Designing a minibinder against a SpoIIAA-like protein

The starting design is a helical minibinder of 80 residues, and modelling cannot say with confidence how it sits on its target, a SpoIIAA-like protein from Ohtaekwangia. None of these binders was made or tested, and all structures and binding effects are predictions.

The target sequence is MQVYFEADFFIIKYSEANHVVVNKWTTTPTSDEFREAMEVLLRAMIDFKASKVISDTTCMGALLLEDQEWAASDWYMRAIEVGFSYNAIIISSDLFSEMSVQGTLDSVADSVTVNRYFSSMEDAMVWISKF

The starting binder sequence is MEEERERESDEDIEKVVERAIEIAMKAVKKEREDDDDDDDEIELLFARFLAAAQIARKNKNIFAFMFFKVQFLKQLKEAR

Here is the predicted structure of the unmutated complex.
Amino acid sequence: MQVYFEADFFIIKYSEANHVVVNKWTTTPTSDEFREAMEVLLRAMIDFKASKVISDTTCMGALLLEDQEWAASDWYMRAIEVGFSYNAIIISSDLFSEMSVQGTLDSVADSVTVNRYFSSMEDAMVWISKF
Amino acid sequence: MEEERERESDEDIEKVVERAIEIAMKAVKKEREDDDDDDDEIELLFARFLAAAQIARKNKNIFAFMFFKVQFLKQLKEAR
Repeated sequence: MQVYFEADFFIIKYSEANHVVVNKWTTTPTSDEFREAMEVLLRAMIDFKASKVISDTTCMGALLLEDQEWAASDWYMRAIEVGFSYNAIIISSDLFSEMSVQGTLDSVADSVTVNRYFSSMEDAMVWISKF
Repeated sequence: MEEERERESDEDIEKVVERAIEIAMKAVKKEREDDDDDDDEIELLFARFLAAAQIARKNKNIFAFMFFKVQFLKQLKEAR
């Protein structure tokens, strides 16, 4: 995979074979780091004309609510405008198991995006390559 | 067909939000039973999650909700 962006807290790669932007949070970002990384992720989707994203959040802790709200409103609206459509979220095995017991792992769609949780990159890649 | 798909999507979002609120309430109750001294912090976490879930519902944005649910569970875990 081609490396698009690399910082201490966040890496973006692109898979030409699967036409997917793959990112990993290697630490818990500060608020400024989070918003910077999400803007770079948006640029990656534009530059590669990619509609599919895998986000590895297994090493990332909790974010500030204000940053979550910003991502869910401002960032999301801009992302769907540039084609953001399929989103795989990789979470820790512990969290994945908890959500499995809750019955909340199924793919969930709104009118624009389809979203799903995974506990491994392998499973995420298999799923997202179907689109 | 597109009208039915959008209406079905709206129903999925409502069910997902309702389920997540129920799960969050149970998690908050469990944490409060374990330690009364942390009640204010846990109440704040729940209030923030509820606000985020309502924003996701209002905007019909399931991405936001799936993101907020993961973040809430991480925050609850860290508060322990």

Each variant carries substitutions in the binder and is compared with the incumbent, the best design so far.

What happens when N61R and Q71R put arginines in a loop and in helix 3? The variant is predicted to bind worse. Two neutral amides become long, positive side chains, but neither design has a reliable placement, so contacts cannot explain the loss.

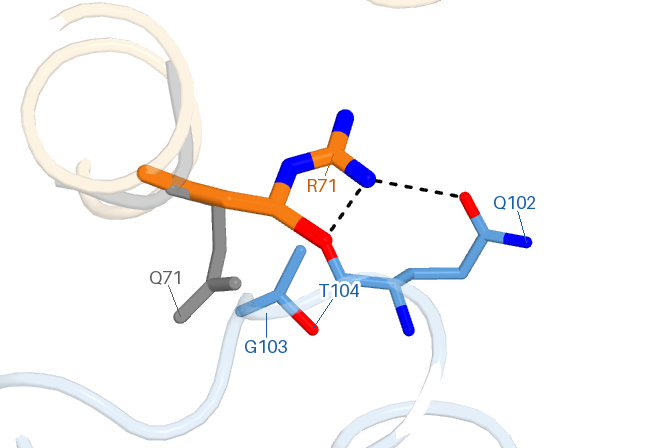
Q71R is shown near target Gln102, Gly103 and Thr104, with the old binder laid onto the new pose, the old side chain gray, the new one orange and target residues blue. Throughout, dashed lines are the polar contacts of just the one model drawn; the text counts only contacts that most of the models share.

How do L73S and K74S, neighbours in helix 3, fare? They are predicted to weaken binding. Serine offers less reach and nonpolar surface than either original, though with no settled pose the cause stays open.

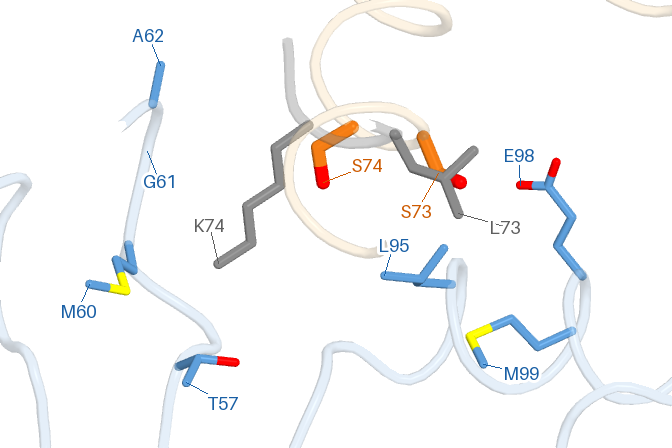
L73S and K74S appear with target Thr57, Met60, Leu95 and Met99.

What does F63V do in the same helix? Predicted binding weakens. An aromatic ring gives way to a small branched side chain, and the binder's position remains uncertain.

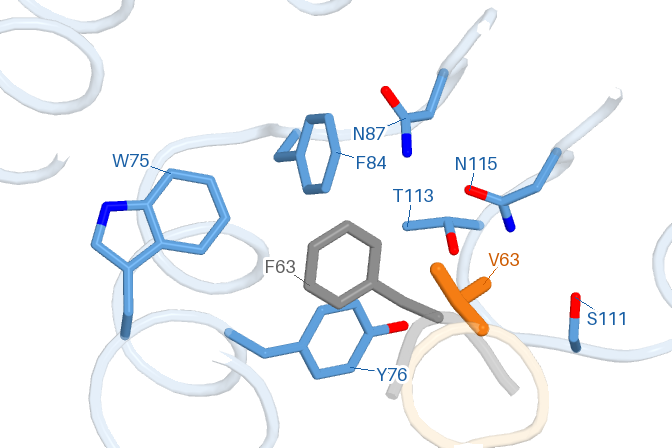
F63V is drawn among target Trp75, Tyr76 and Phe84.

What about M66I with K74D, also in helix 3? This pair is predicted to bind worse. It adds branching near the backbone and reverses a charge, but there are no dependable contacts to interpret, and the starting design stays the incumbent.

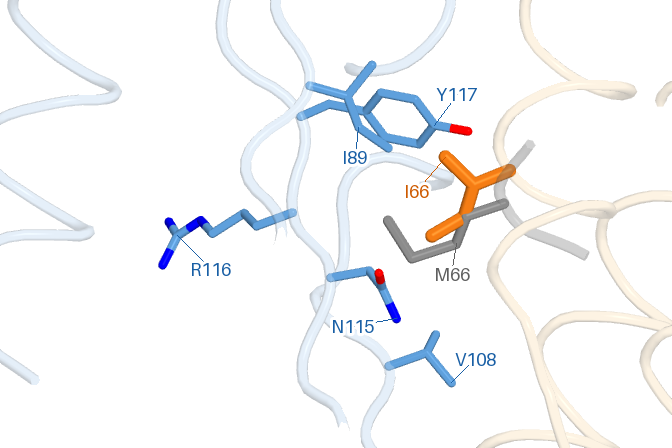
M66I is shown beside target Val108, Asn115 and Tyr117.

How does K77H, near the end of helix 3, change things? It is predicted to strengthen binding and is carried forward. The binder now takes a defined position, with its His77 hydrogen-bonded to target Glu98. The compact ring may present a donor to this carboxylate more precisely than flexible lysine can.

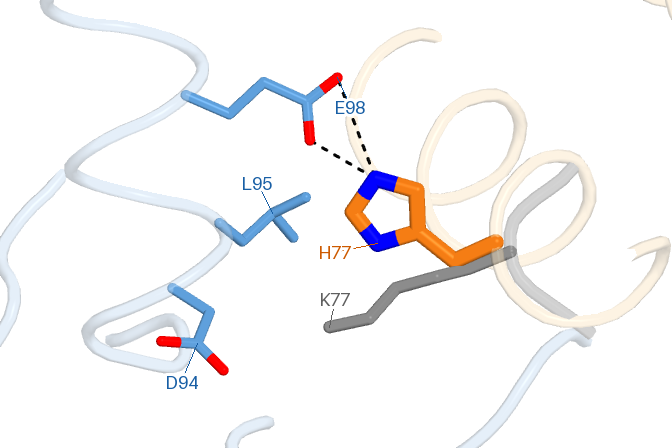
K77H appears with target Asp94, Leu95 and Glu98.

Does E2F, at the start of helix 1, matter? Predicted binding is about the same, and the incumbent stays. Neither glutamate nor phenylalanine keeps a contact with the target, which probably explains the indifference.

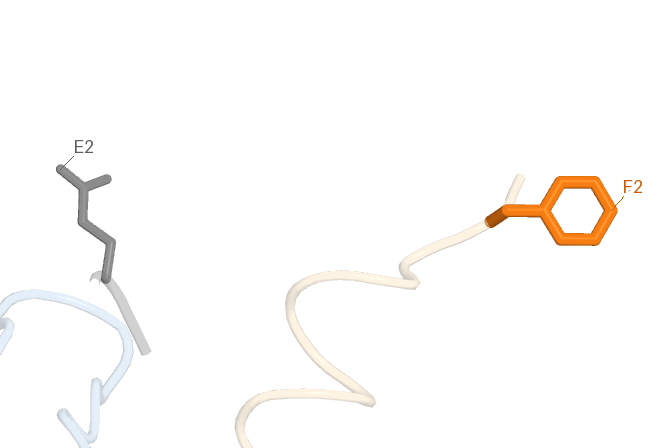
E2F is shown with the old binder laid onto the new pose and no target residue close enough to draw.

What follows from N61F in the loop? The variant is predicted to bind far worse. Binder Asn61 hydrogen-bonds to the backbone of target Ala72 and rests against target Tyr76. Phenylalanine cannot make that bond, which may be why the binder loses its defined position.

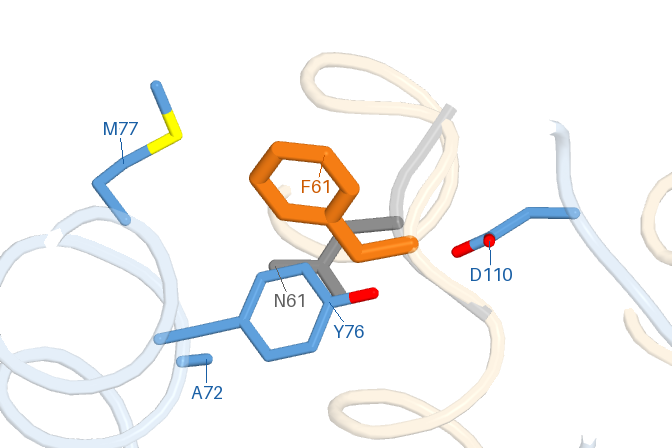
N61F is drawn near target Ala72 and Tyr76.

How does helix 3 respond to Q71L? The substitution is predicted to weaken binding. Binder Gln71 lies against target Leu63 and Gln68 and hydrogen-bonds to the backbone of that leucine. Its replacement has similar bulk but no polar tip, and the pose becomes uncertain, suggesting that filling the space is not enough.

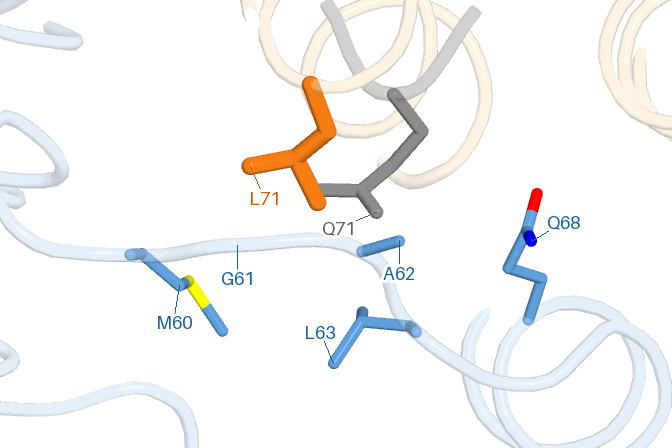
Q71L appears beside target Ala62, Leu63 and Gln68.

What is the effect of F67Q, one turn earlier? Binding is predicted to be worse. Binder Phe67 nestles against target Leu63, Gln68 and Ala71, whereas the glutamine variant has no clear placement. A flexible amide is probably a poor substitute for a flat ring on this largely nonpolar patch.

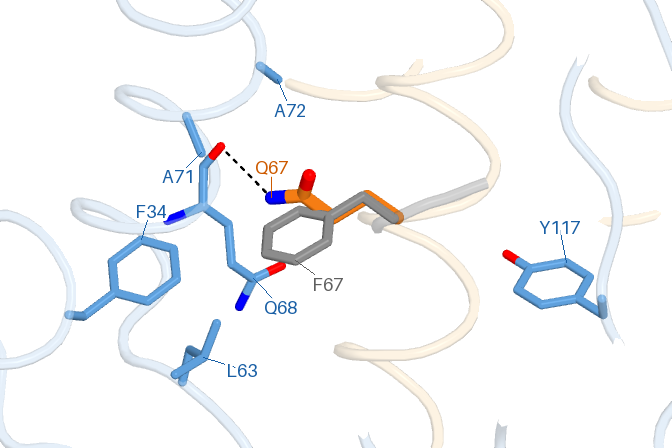
F67Q is shown with target Leu63, Gln68 and Ala71.

What if K74W puts a large ring in helix 3? Predicted binding weakens sharply. Binder Lys74 runs along target Gly61, Ala62 and Leu95 and donates hydrogen bonds to the backbone of target Thr57 and Met60. Rigid tryptophan probably cannot follow that path, and no reliable pose remains.

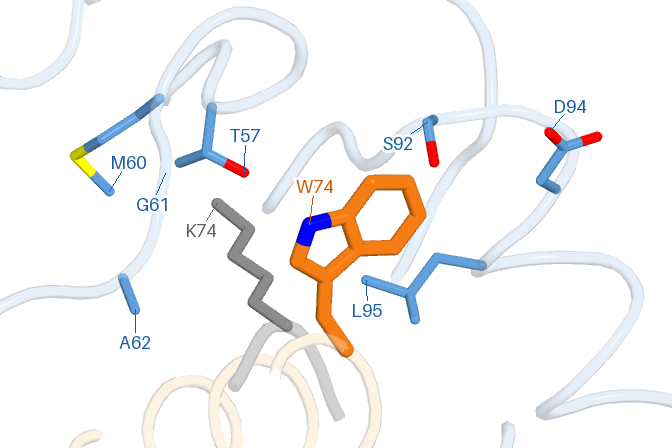
K74W is laid onto the earlier design's pose, near target Thr57, Met60 and Leu95.

And K74Q, a slender polar side chain at that position? It is predicted to bind worse, again without a settled pose. Glutamine can donate hydrogen bonds but is shorter and uncharged, so the target backbone seems to favor lysine's reach, its charge or both.

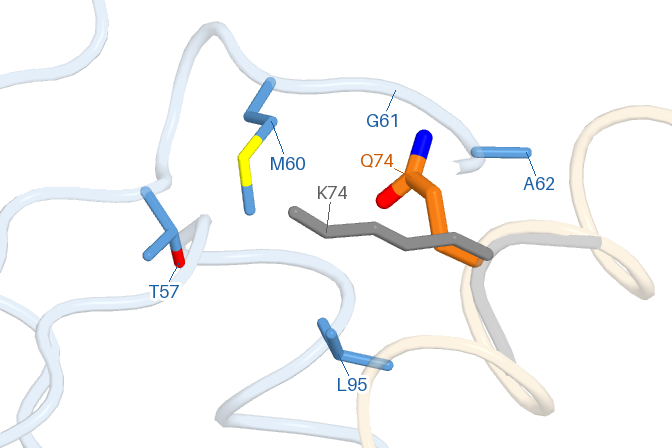
K74Q is drawn with target Thr57, Met60, Gly61 and Ala62.

What does K69L do in helix 3? The variant is predicted to bind far better and becomes the incumbent. Binder Lys69 touches target Met99, Thr104 and Tyr117 and hydrogen-bonds to the threonine's backbone, while leucine only grazes Met99. Elsewhere, binder Leu73 gains contact with target Glu98, binder Phe63 loses target Trp75, and binder Met66 loses target Asn115 and Arg116. These contacts do not explain the gain. One possibility is that leucine avoids the cost of stripping water from a charge beside nonpolar groups.

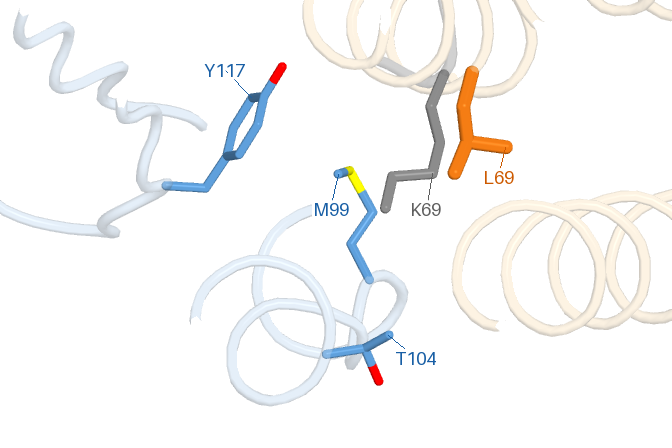
K69L appears with target Met99, Thr104 and Tyr117.

How do A64V and F67Y fare together in helix 3? They are predicted to weaken binding greatly, and the placement becomes unclear. In the incumbent, binder Ala64 brushes target Ala72, and binder Phe67 meets target Leu63, Gln68 and Ala71. Valine's bulk or tyrosine's hydroxyl could disturb that fit, but their effects cannot be separated.

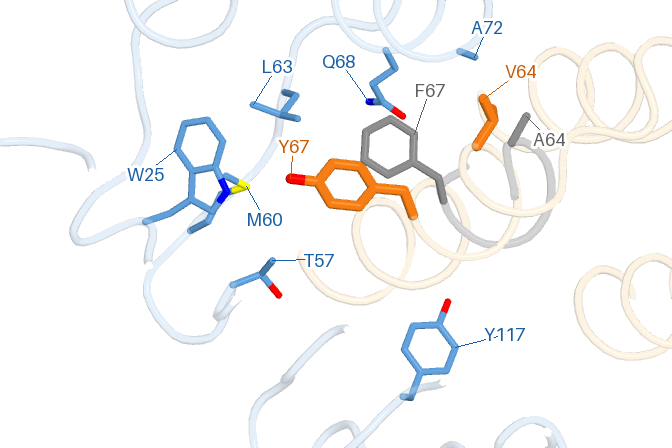
A64V and F67Y are shown near target Leu63, Gln68 and Ala72.

What comes of I55R in helix 2 with M66E in helix 3? The pair is predicted to bind worse. Binder Arg55 forms a salt bridge with target Glu69, where isoleucine has no lasting contact, and binder Glu66 lies against target Tyr117 as methionine does. Binder Phe63 trades target Phe84 for Ala72. Placing a carboxylate against an aromatic ring may cost more than the salt bridge returns, though neither substitution is tried alone.

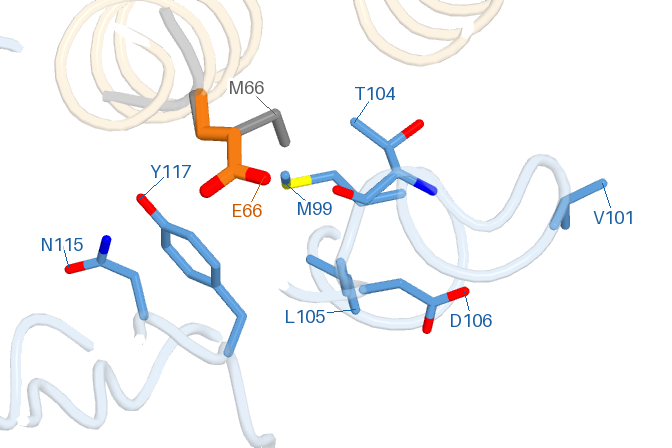
M66E is drawn among target Met99, Asn115 and Tyr117.

What about E3L in helix 1 with A52S in helix 2? The variant is predicted to bind better, and both substitutions are kept. Binder position 3 makes no steady contact either way. Binder Ala52 skims target Glu69, and serine adds a light touch on target Leu65. So small a change neither explains the gain nor shows which substitution supplies it.

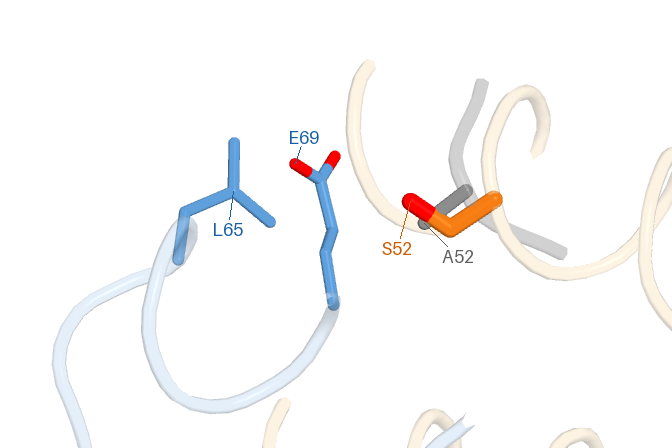
A52S appears beside target Leu65 and Glu69.

How does A27S in helix 1 combine with F67Y? Predicted binding is much worse. Binder Ser27 turns a faint contact with target Glu98 into a hydrogen bond, while binder Tyr67 keeps target Gln68 and Ala71 but loses Leu63. Binder Asn61 gains a bond to the backbone of target Ala72, binder Phe68 reaches target Glu69, and binder Arg19 leaves target Thr104. Both variants containing F67Y fare badly, which casts suspicion on the hydroxyl without isolating it.

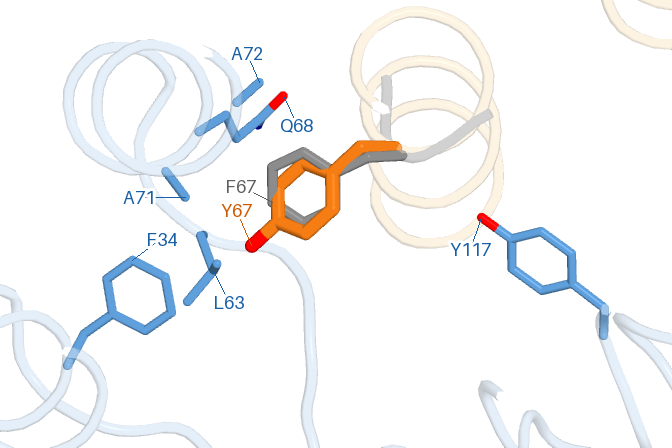
F67Y is shown with target Leu63, Gln68 and Ala71.

What results from D34E in helix 1 and A56L in helix 2? They are predicted to weaken binding. Neither position holds a target contact before or after, although binder Arg19 gains target Val101 and binder Phe68 gains target Glu69. The contacts leave this loss unexplained.

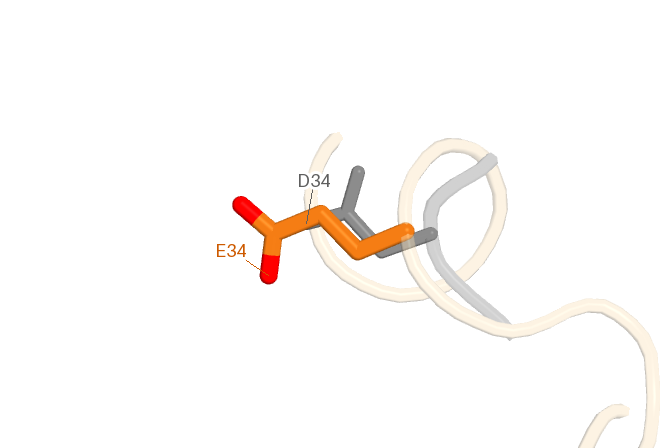
D34E is shown with no target residue near enough to draw.

The best design overall carries E3L, A52S, K69L and K77H. It has a confidently modelled interface and is predicted to bind far better than the start.

Its sequence is MELERERESDEDIEKVVERAIEIAMKAVKKEREDDDDDDDEIELLFARFLASAQIARKNKNIFAFMFFLVQFLKQLHEAR

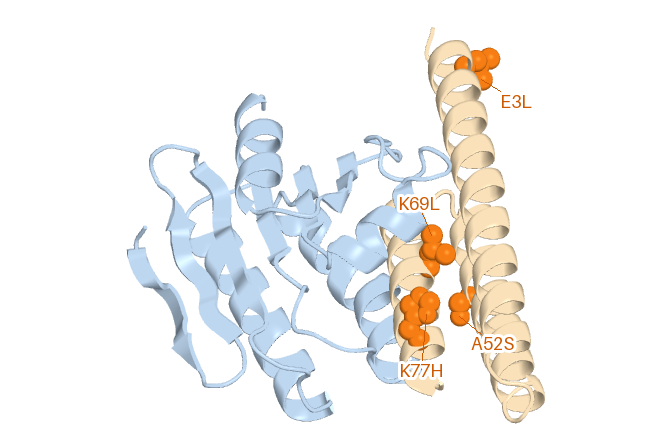
The final complex shows the target in pale blue, the binder in pale orange and the side chains that differ from the start as orange spheres.

Against this target, the predictions favor an interface carried by binder helix 3. Its nonpolar side chains supply much of the packing: Phe63 against target Trp75, Tyr76 and Phe84, Phe67 against target Leu63 and Ala71, and Met66, Val70 and Leu73 across target Tyr117, Met99 and Leu95. Among these, the predictions favor well-placed hydrogen bonds, with binder Gln71 and Lys74 reaching the target backbone and binder His77 meeting target Glu98. They also prefer asparagine at binder position 61 and leucine over lysine at 69, while E3L and A52S are supported only as a pair.

They disfavor replacing binder Asn61, Gln71 or Lys74, shrinking binder Phe63, and adding polarity at binder position 67 or, less certainly, charge at 66. An added hydrogen bond or salt bridge does not by itself mean better predicted binding.